The binder covered a stretch of strand and loop near the N-terminus of the bacterial anaerobic ribonucleoside-triphosphate reductase-activating protein, along with a short helix and a loop toward its C-terminus.

The target sequence: MLEIAGYIEESLTDGPGIRSVVFFQGCSRNCKDCHNKSINEKGKGKKITINECFNMIKKISNNKKITISGGEPLEQYNNLLKLTKKLYENKYDICIYTGNNLKEIPKELLYYINYIKVGYFDNKKTNVELNYYGSKNQKFYKIEKGEKICLKEI

The starting design, an 87-residue minibinder: NLRDRAVELKPMYLFNQPEPKWIIVLHLKFPEEEIIASARRAIRERGLEIAEEKALEAIREAIAEARAEGEEKVEVTFYKDPDYKPN

Predicted starting complex, target first:
Amino acid sequence: MLEIAGYIEESLTDGPGIRSVVFFQGCSRNCKDCHNKSINEKGKGKKITINECFNMIKKISNNKKITISGGEPLEQYNNLLKLTKKLYENKYDICIYTGNNLKEIPKELLYYINYIKVGYFDNKKTNVELNYYGSKNQKFYKIEKGEKICLKEI
Amino acid sequence: NLRDRAVELKPMYLFNQPEPKWIIVLHLKFPEEEIIASARRAIRERGLEIAEEKALEAIREAIAEARAEGEEKVEVTFYKDPDYKPN
Repeated sequence: MLEIAGYIEESLTDGPGIRSVVFFQGCSRNCKDCHNKSINEKGKGKKITINECFNMIKKISNNKKITISGGEPLEQYNNLLKLTKKLYENKYDICIYTGNNLKEIPKELLYYINYIKVGYFDNKKTNVELNYYGSKNQKFYKIEKGEKICLKEI
Repeated sequence: NLRDRAVELKPMYLFNQPEPKWIIVLHLKFPEEEIIASARRAIRERGLEIAEEKALEAIREAIAEARAEGEEKVEVTFYKDPDYKPN
């Protein structure tokens, strides 16, 4: 069972091109000011099967380009891998956002995805939730698959 | 479709809430007053249930902080505040 927080149907700013975004629920990082409790608190999302998640993605995506973000997708790694394999087999272009460092990413995952953004970022809060990305701490890679998996920073 | 504009306004649908969170992405290559004008139009066109002038003040603060950090864009997320009181 995956725990999913929600989605954006169409985003211009969550990876290359126009993409749908799926947010995984839960993040164990101790954000001192947990402004994204609706996404970061485990147990507050919807528990669905891999097939249900794939069918949701089929309904929301018009172009088979998807970004998986959230809290922290790698905290649901076994189910993340199953989902990405199914998406890959169905010709999806996959981008993953993670707060983990590149060395912490299982190599098997990289085989099935096209882009990854790594590194932790801080959110700031006002009377509206403010999020911005600290570009110094984050790296964005295109994943190229030939005889070897190669990462090209973009 | 708001490509090539100073802001992008998009809804995040959450399963544990009846209303979406609204996200405004601010492209900092544009002058601040152009960003503010675009944000105001986007807020009004969508009828967001927020105090518009408080939201624009928060956006001005976000622009200043993001520019001080050298960022090219910043997201501001709006959600229904149970203590929200319009002016």

All structures here were computed, and every change in binding is a model's estimate rather than a measurement. The binder's first strand paired with the target around Y7, its third ran along the target loop around E129, and its second lay over target T13. Below, residues belong to the binder unless assigned to the target.

The first candidate combined H27F and N87Q. H27, on the second strand, only grazed target T13, and the terminal N87 had no steady partner. Against the starting design, the variant won on predicted affinity, and both substitutions were kept. F27 packed against target T13 while Q87 stayed free, so better nonpolar contact with the threonine seemed the likelier cause.

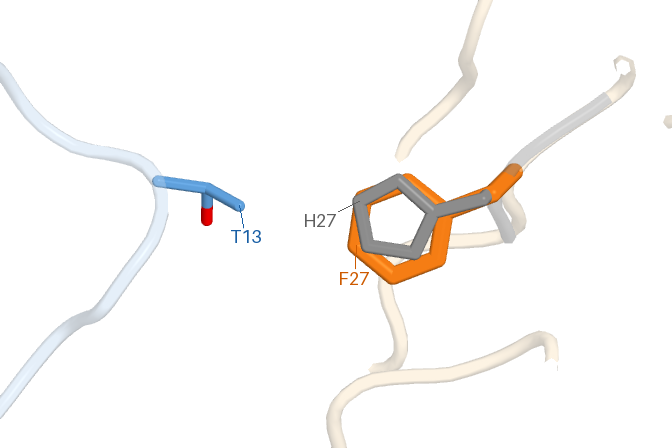
H27F beside target T13, with the old side chain gray, the new one orange and target residues blue. Here and below, any dashes link polar atoms that lie close in one sampled model; the text counts only contacts that most of the models share.

Next came L14T and E69A. L14, on the first strand, rested on target A5, while the helical E69 had no lasting contact. The pair appeared to compromise predicted binding. T14 merely brushed target A5 and G6, and F15 and N16 lost hydrogen bonds to the backbone of target A5 and S38. The smaller, polar threonine probably supported the adjoining loop less well.

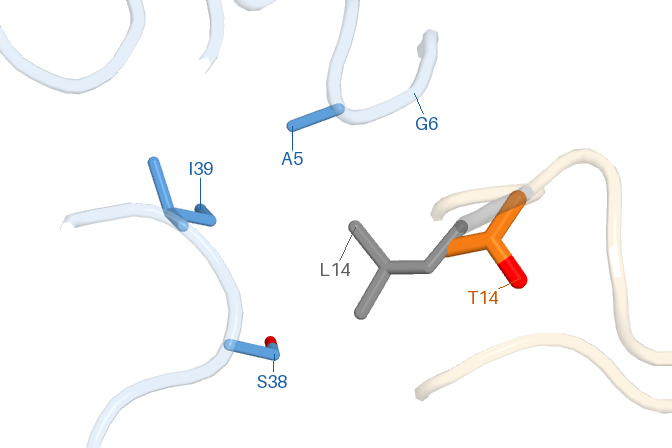
L14T with target A5, G6, S38 and I39.

V74D and E75I altered the third strand, where V74 packed on target Y132 and E75 sat near the like-charged target D14. Introducing them brought no real shift in predicted binding, and neither was kept. I75 took over the contact with target Y132, but F78 and Y79 lost their packing on target V128 and E129. Any relief of repulsion may have been offset.

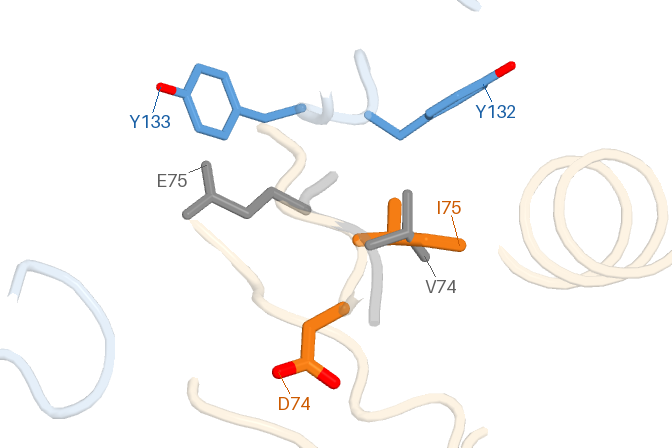
V74D and E75I near target Y132 and Y133, with the old binder laid onto the new pose.

F15I came with A58Y. F15, just past the first strand, lay against target I4, A5, G6, Y7, K46 and M56, and the helical A58 touched target V128. Engagement with the target likely faded, according to the model. I15 no longer reached target G6 or M56, and Y58 only skimmed target N127 and E129. Either an underfilled patch or the bulky tyrosine could have been responsible.

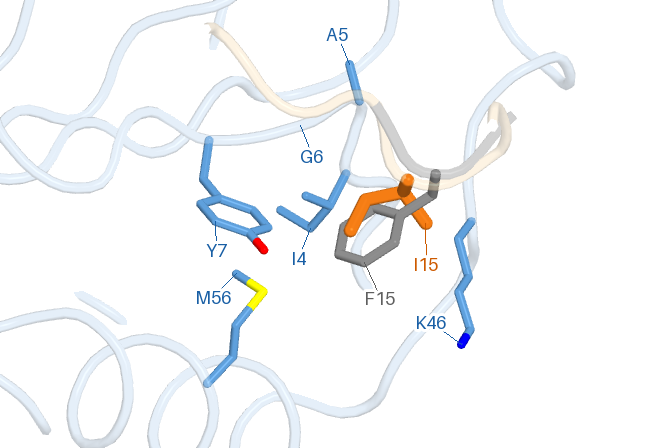
F15I with target I4, A5, G6, Y7, K46 and M56.

L14K and E75L replaced the leucine on target A5 and the glutamate near target D14. Against the best design so far, this candidate lost on predicted affinity. L75 packed on target Y133 and K14 hydrogen-bonded to target S38, but the same F15 and N16 bonds broke as with L14T. That repetition suggested leucine helped to seat the loop.

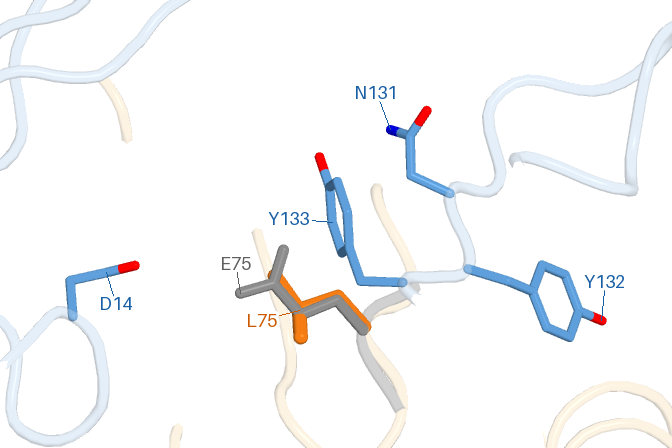
E75L with target D14, N131, Y132 and Y133.

K21N was paired with E61N. K21, on the second strand, hydrogen-bonded to target S38 and formed a salt bridge with target E129; the helical E61 had no steady contact. The changes appeared neutral for predicted binding and were not kept. N21 gave up both interactions, which implied they were worth little, as is common for polar pairs competing with water.

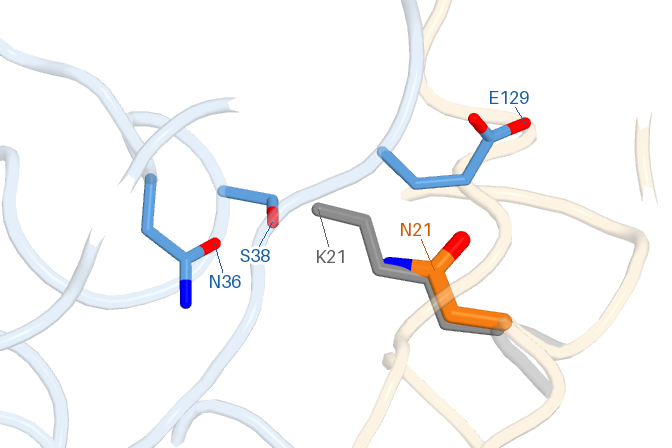
K21N with target N36, S38 and E129.

E8V and F15I changed both ends of the first strand. E8 packed on target L12 and hydrogen-bonded to its backbone and to target T13, while F15 covered the patch around target A5. Introducing them produced a large decline in predicted binding. V8 made no stable contact, I15 again missed target M56, and F27 left target T13. Loosening both ends together probably compounded the cost.

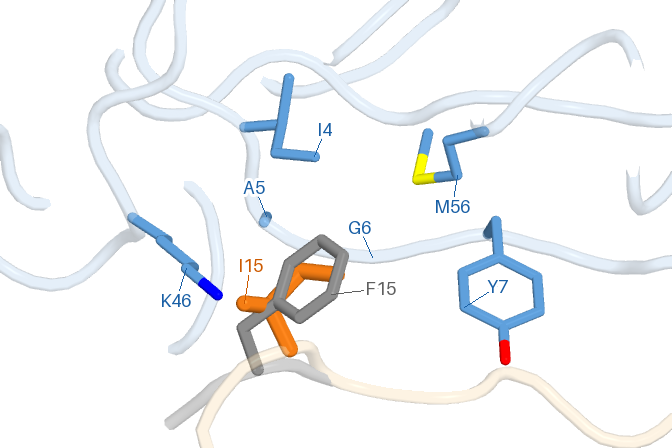
F15I against target I4, A5, G6, Y7, K46 and M56.

N1F and E8R replaced the free N-terminal residue and the glutamate bonded to target L12 and T13. Modelled engagement fell sharply. F1 found no partner, and R8 still packed on target L12 but made neither hydrogen bond. K10 and F27 also lost packing on target S11 and T13, so the long, positive arginine may have unsettled that whole loop contact.

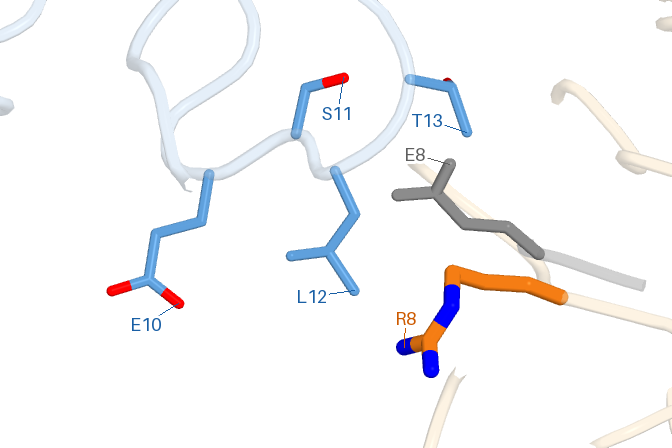
E8R with target E10, S11, L12 and T13.

K21T and F27Y changed the lysine bridging target S38 and E129 and the ring on target T13. The candidate lost to the best design so far on predicted affinity. T21 had no steady contact, Y27 hardly reached target T13, and E8 lost its hold on target L12 and T13. Since K21N had been tolerated, the added hydroxyl at 27 was a reasonable suspect, though it was not isolated.

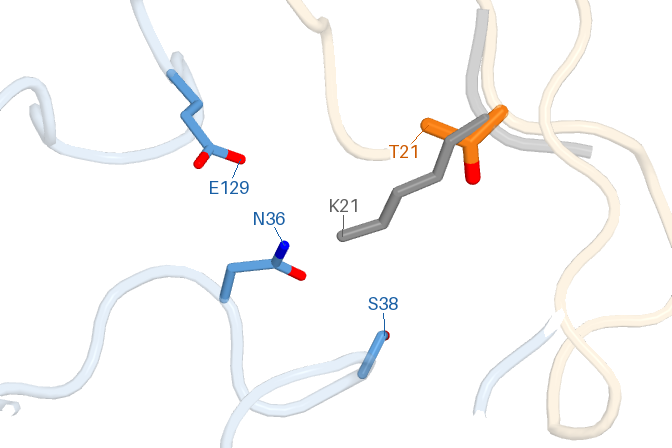
K21T with target N36, S38 and E129.

K10S came with T77S. K10, on the first strand, packed on target I8 and S11, hydrogen-bonded to target S11 and T13, and formed a salt bridge with target D14. T77, on the third, by now only grazed target V128 and E129. The pair appeared to weaken predicted binding. S77 gained a backbone hydrogen bond with target E129, but S10 was too short to reproduce the lysine's network, which probably mattered more.

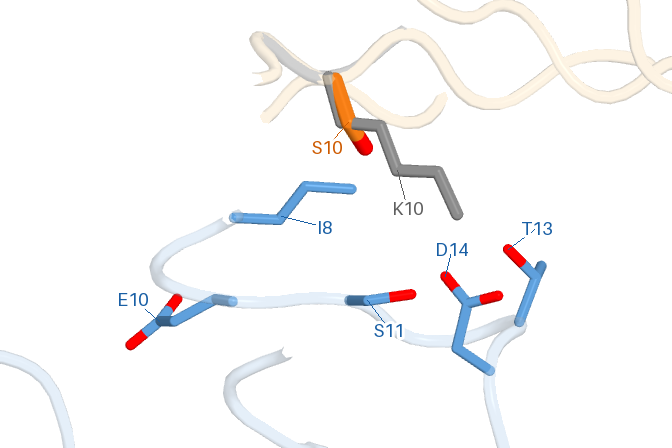
K10S with target I8, E10, S11, T13 and D14.

F15P and F27P replaced the rings on the target's A5 patch and on its T13. Introducing them gave a steep drop in predicted binding. P15 touched only target A5 and K46, P27 had no steady partner, and N16 lost its bonds to target S38 and K44. Proline has no backbone NH to donate, which could explain the lost bond to target A5 and may also have disrupted the second strand.

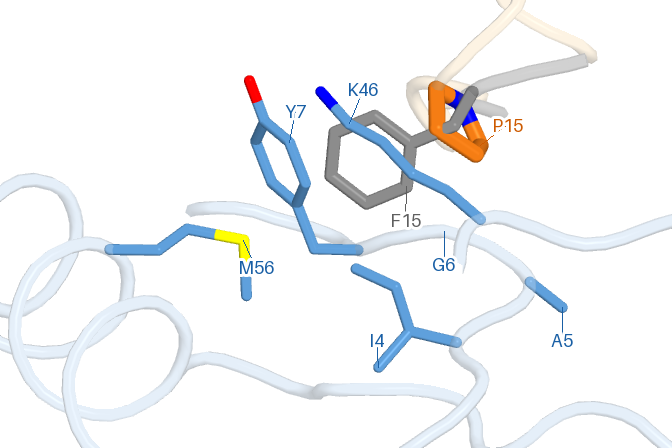
F15P with target I4, A5, G6, Y7, K46 and M56.

E8T and T77V exchanged the glutamate bonded to target L12 and T13 and the threonine skimming target V128 and E129. Engagement likely intensified in the model, and this became the best design so far. V77 packed on target E129 and paired with its backbone, plausibly helped by valine's preference for strands. T8 only brushed target L12 and T13, and F27 and Y79 lost packing, so the contacts did not fully explain the gain. E8's hydrogen bonds were evidently not essential.

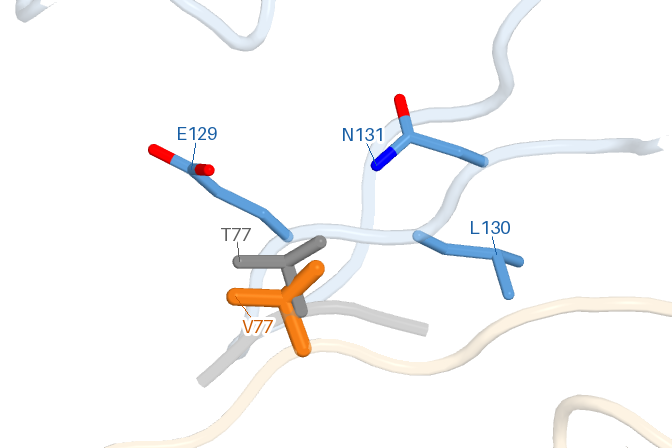
T77V with target E129, L130 and N131.

V74A and V77T followed. V74 now only grazed target N131 and Y132, while V77 held target E129. The candidate tied with the best design so far on predicted affinity and was set aside. A74 stayed marginal, and T77 lost the backbone bond and packing. The tie cautioned against crediting the preceding gain to valine alone.

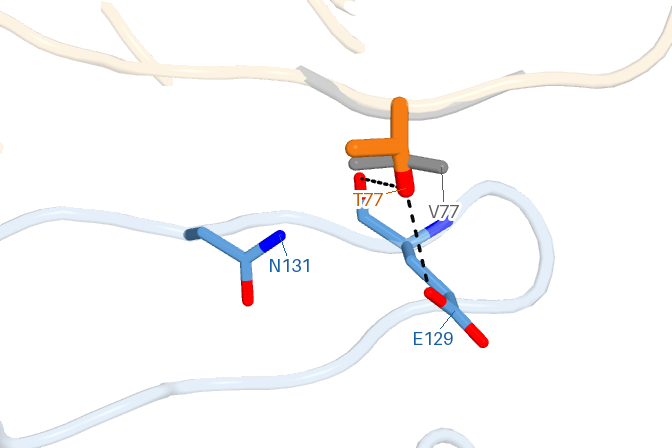
V77T with target E129 and N131.

F15M and P86Y replaced the ring on the target's A5 patch and a tail proline that grazed target E129. They appeared to compromise predicted binding severely. M15 kept all of the phenylalanine's partners and Y86 brushed target N127, but L14 left target A5 and K10 left target S11. A flexible chain may have braced the strand less well than a flat ring, although P86Y could have contributed.

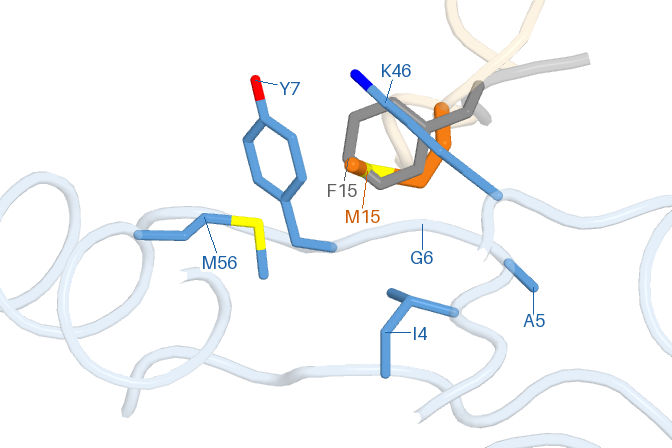
F15M with target I4, A5, G6, Y7, K46 and M56.

L2V and Q87H changed the ends of the chain, where L2 lightly touched target L12 and T13, and Q87 grazed target K37. Introducing them brought a decline in predicted binding. V2 lost contact and H87 skimmed target S38, while F27 and E71 actually gained interactions. The contacts offered no clear explanation.

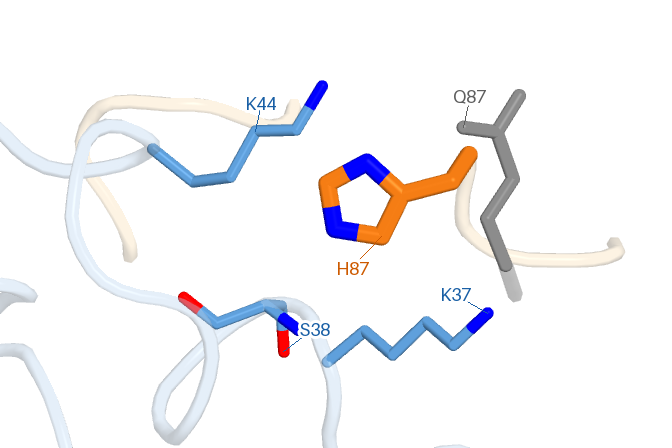
Q87H with target K37, S38 and K44.

K10E and E75Q altered the lysine paired with target D14 and a glutamate now just brushing target L130, N131 and Y133. Modelled engagement faded greatly. Q75 hydrogen-bonded to target T13 and D14, but E10, despite a bond to the backbone of target L12, put a negative charge beside target D14. Turning attraction into repulsion was the likely cause.

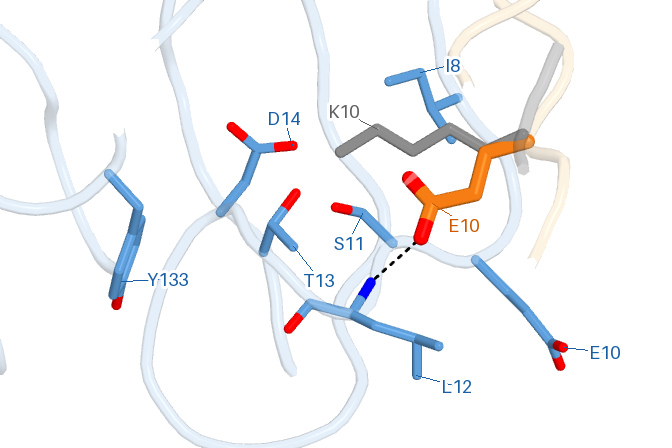
K10E with target I8, E10, S11, L12, T13, D14 and Y133.

L14Y and K21H replaced the leucine on target A5 and the lysine now bonded to target N36, S38 and E129. The candidate lost heavily to the best design so far on predicted affinity. The model could not place it with confidence, so no new contacts could be read. Tyrosine may have been too bulky for the leucine's site, but that remained a guess.

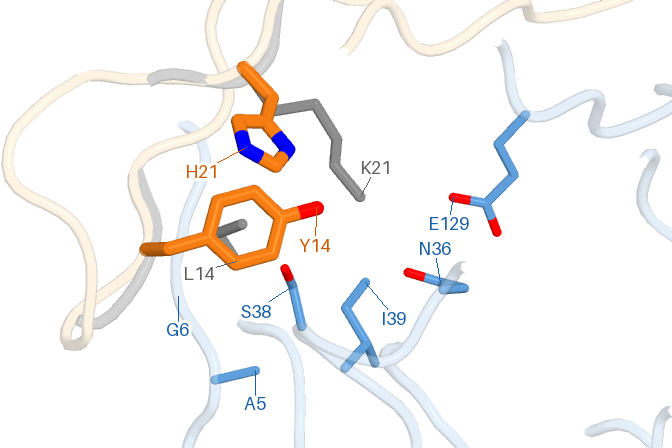
L14Y and K21H with target A5, G6, N36, S38, I39 and E129.

K10A and V25W changed the lysine reaching target S11, T13 and D14 and a second-strand valine packed on target T13. The pair appeared to damage predicted binding badly. W25 packed on and hydrogen-bonded to target T13, but A10 merely grazed target I8 and E10. Losing the lysine's network probably hurt, as with K10S, and the large indole may have added strain.

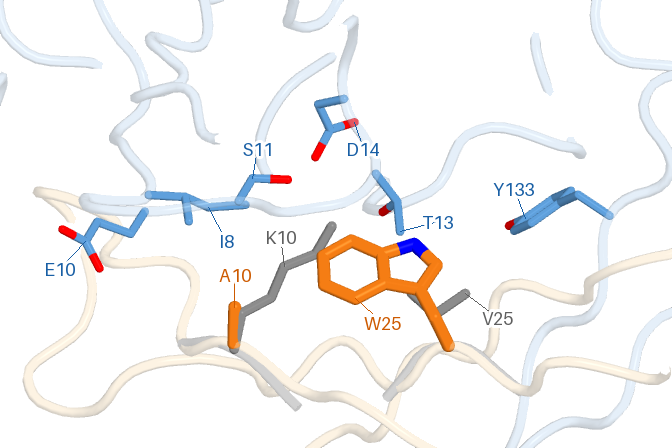
K10A and V25W with target I8, E10, S11, T13 and D14.

The best design overall carried H27F, N87Q, E8T and T77V. It was predicted to bind far better than the starting design, with a confidently modelled interface.

Its sequence: NLRDRAVTLKPMYLFNQPEPKWIIVLFLKFPEEEIIASARRAIRERGLEIAEEKALEAIREAIAEARAEGEEKVEVVFYKDPDYKPQ

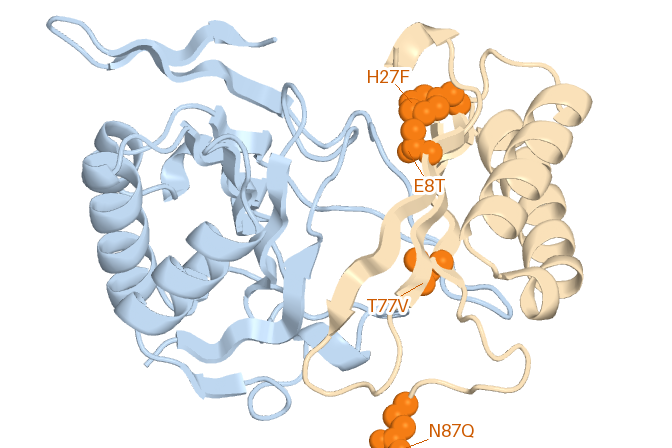
The final complex, with the target pale blue, the binder pale orange and side chains that differ from the start as orange spheres.

The predictions favored a binder anchored by its first strand and the adjoining loop: lysine at 10 reaching target S11, T13 and D14, leucine at 14 on target A5, and phenylalanine at 15 spanning target I4 to Y7, K46 and M56. Every candidate that altered one of these fared worse, though always alongside a second substitution. M12 on target I8 and F23, Y13 paired with target Y7, and N16 bonded to the backbone of target S38 and K44 completed the anchor but were never varied.

Around that anchor, the favored design had threonine at 8, valine at 25 on target T13, phenylalanine at 27 and valine at 77 along target E129, where threonine also seemed acceptable. Positions 21, 74 and 75 tolerated some change. The predictions argued against a short or acidic side chain at 10, a polar or bulky one at 14, giving up the ring at 15, valine or arginine at 8, and proline at 15 and 27.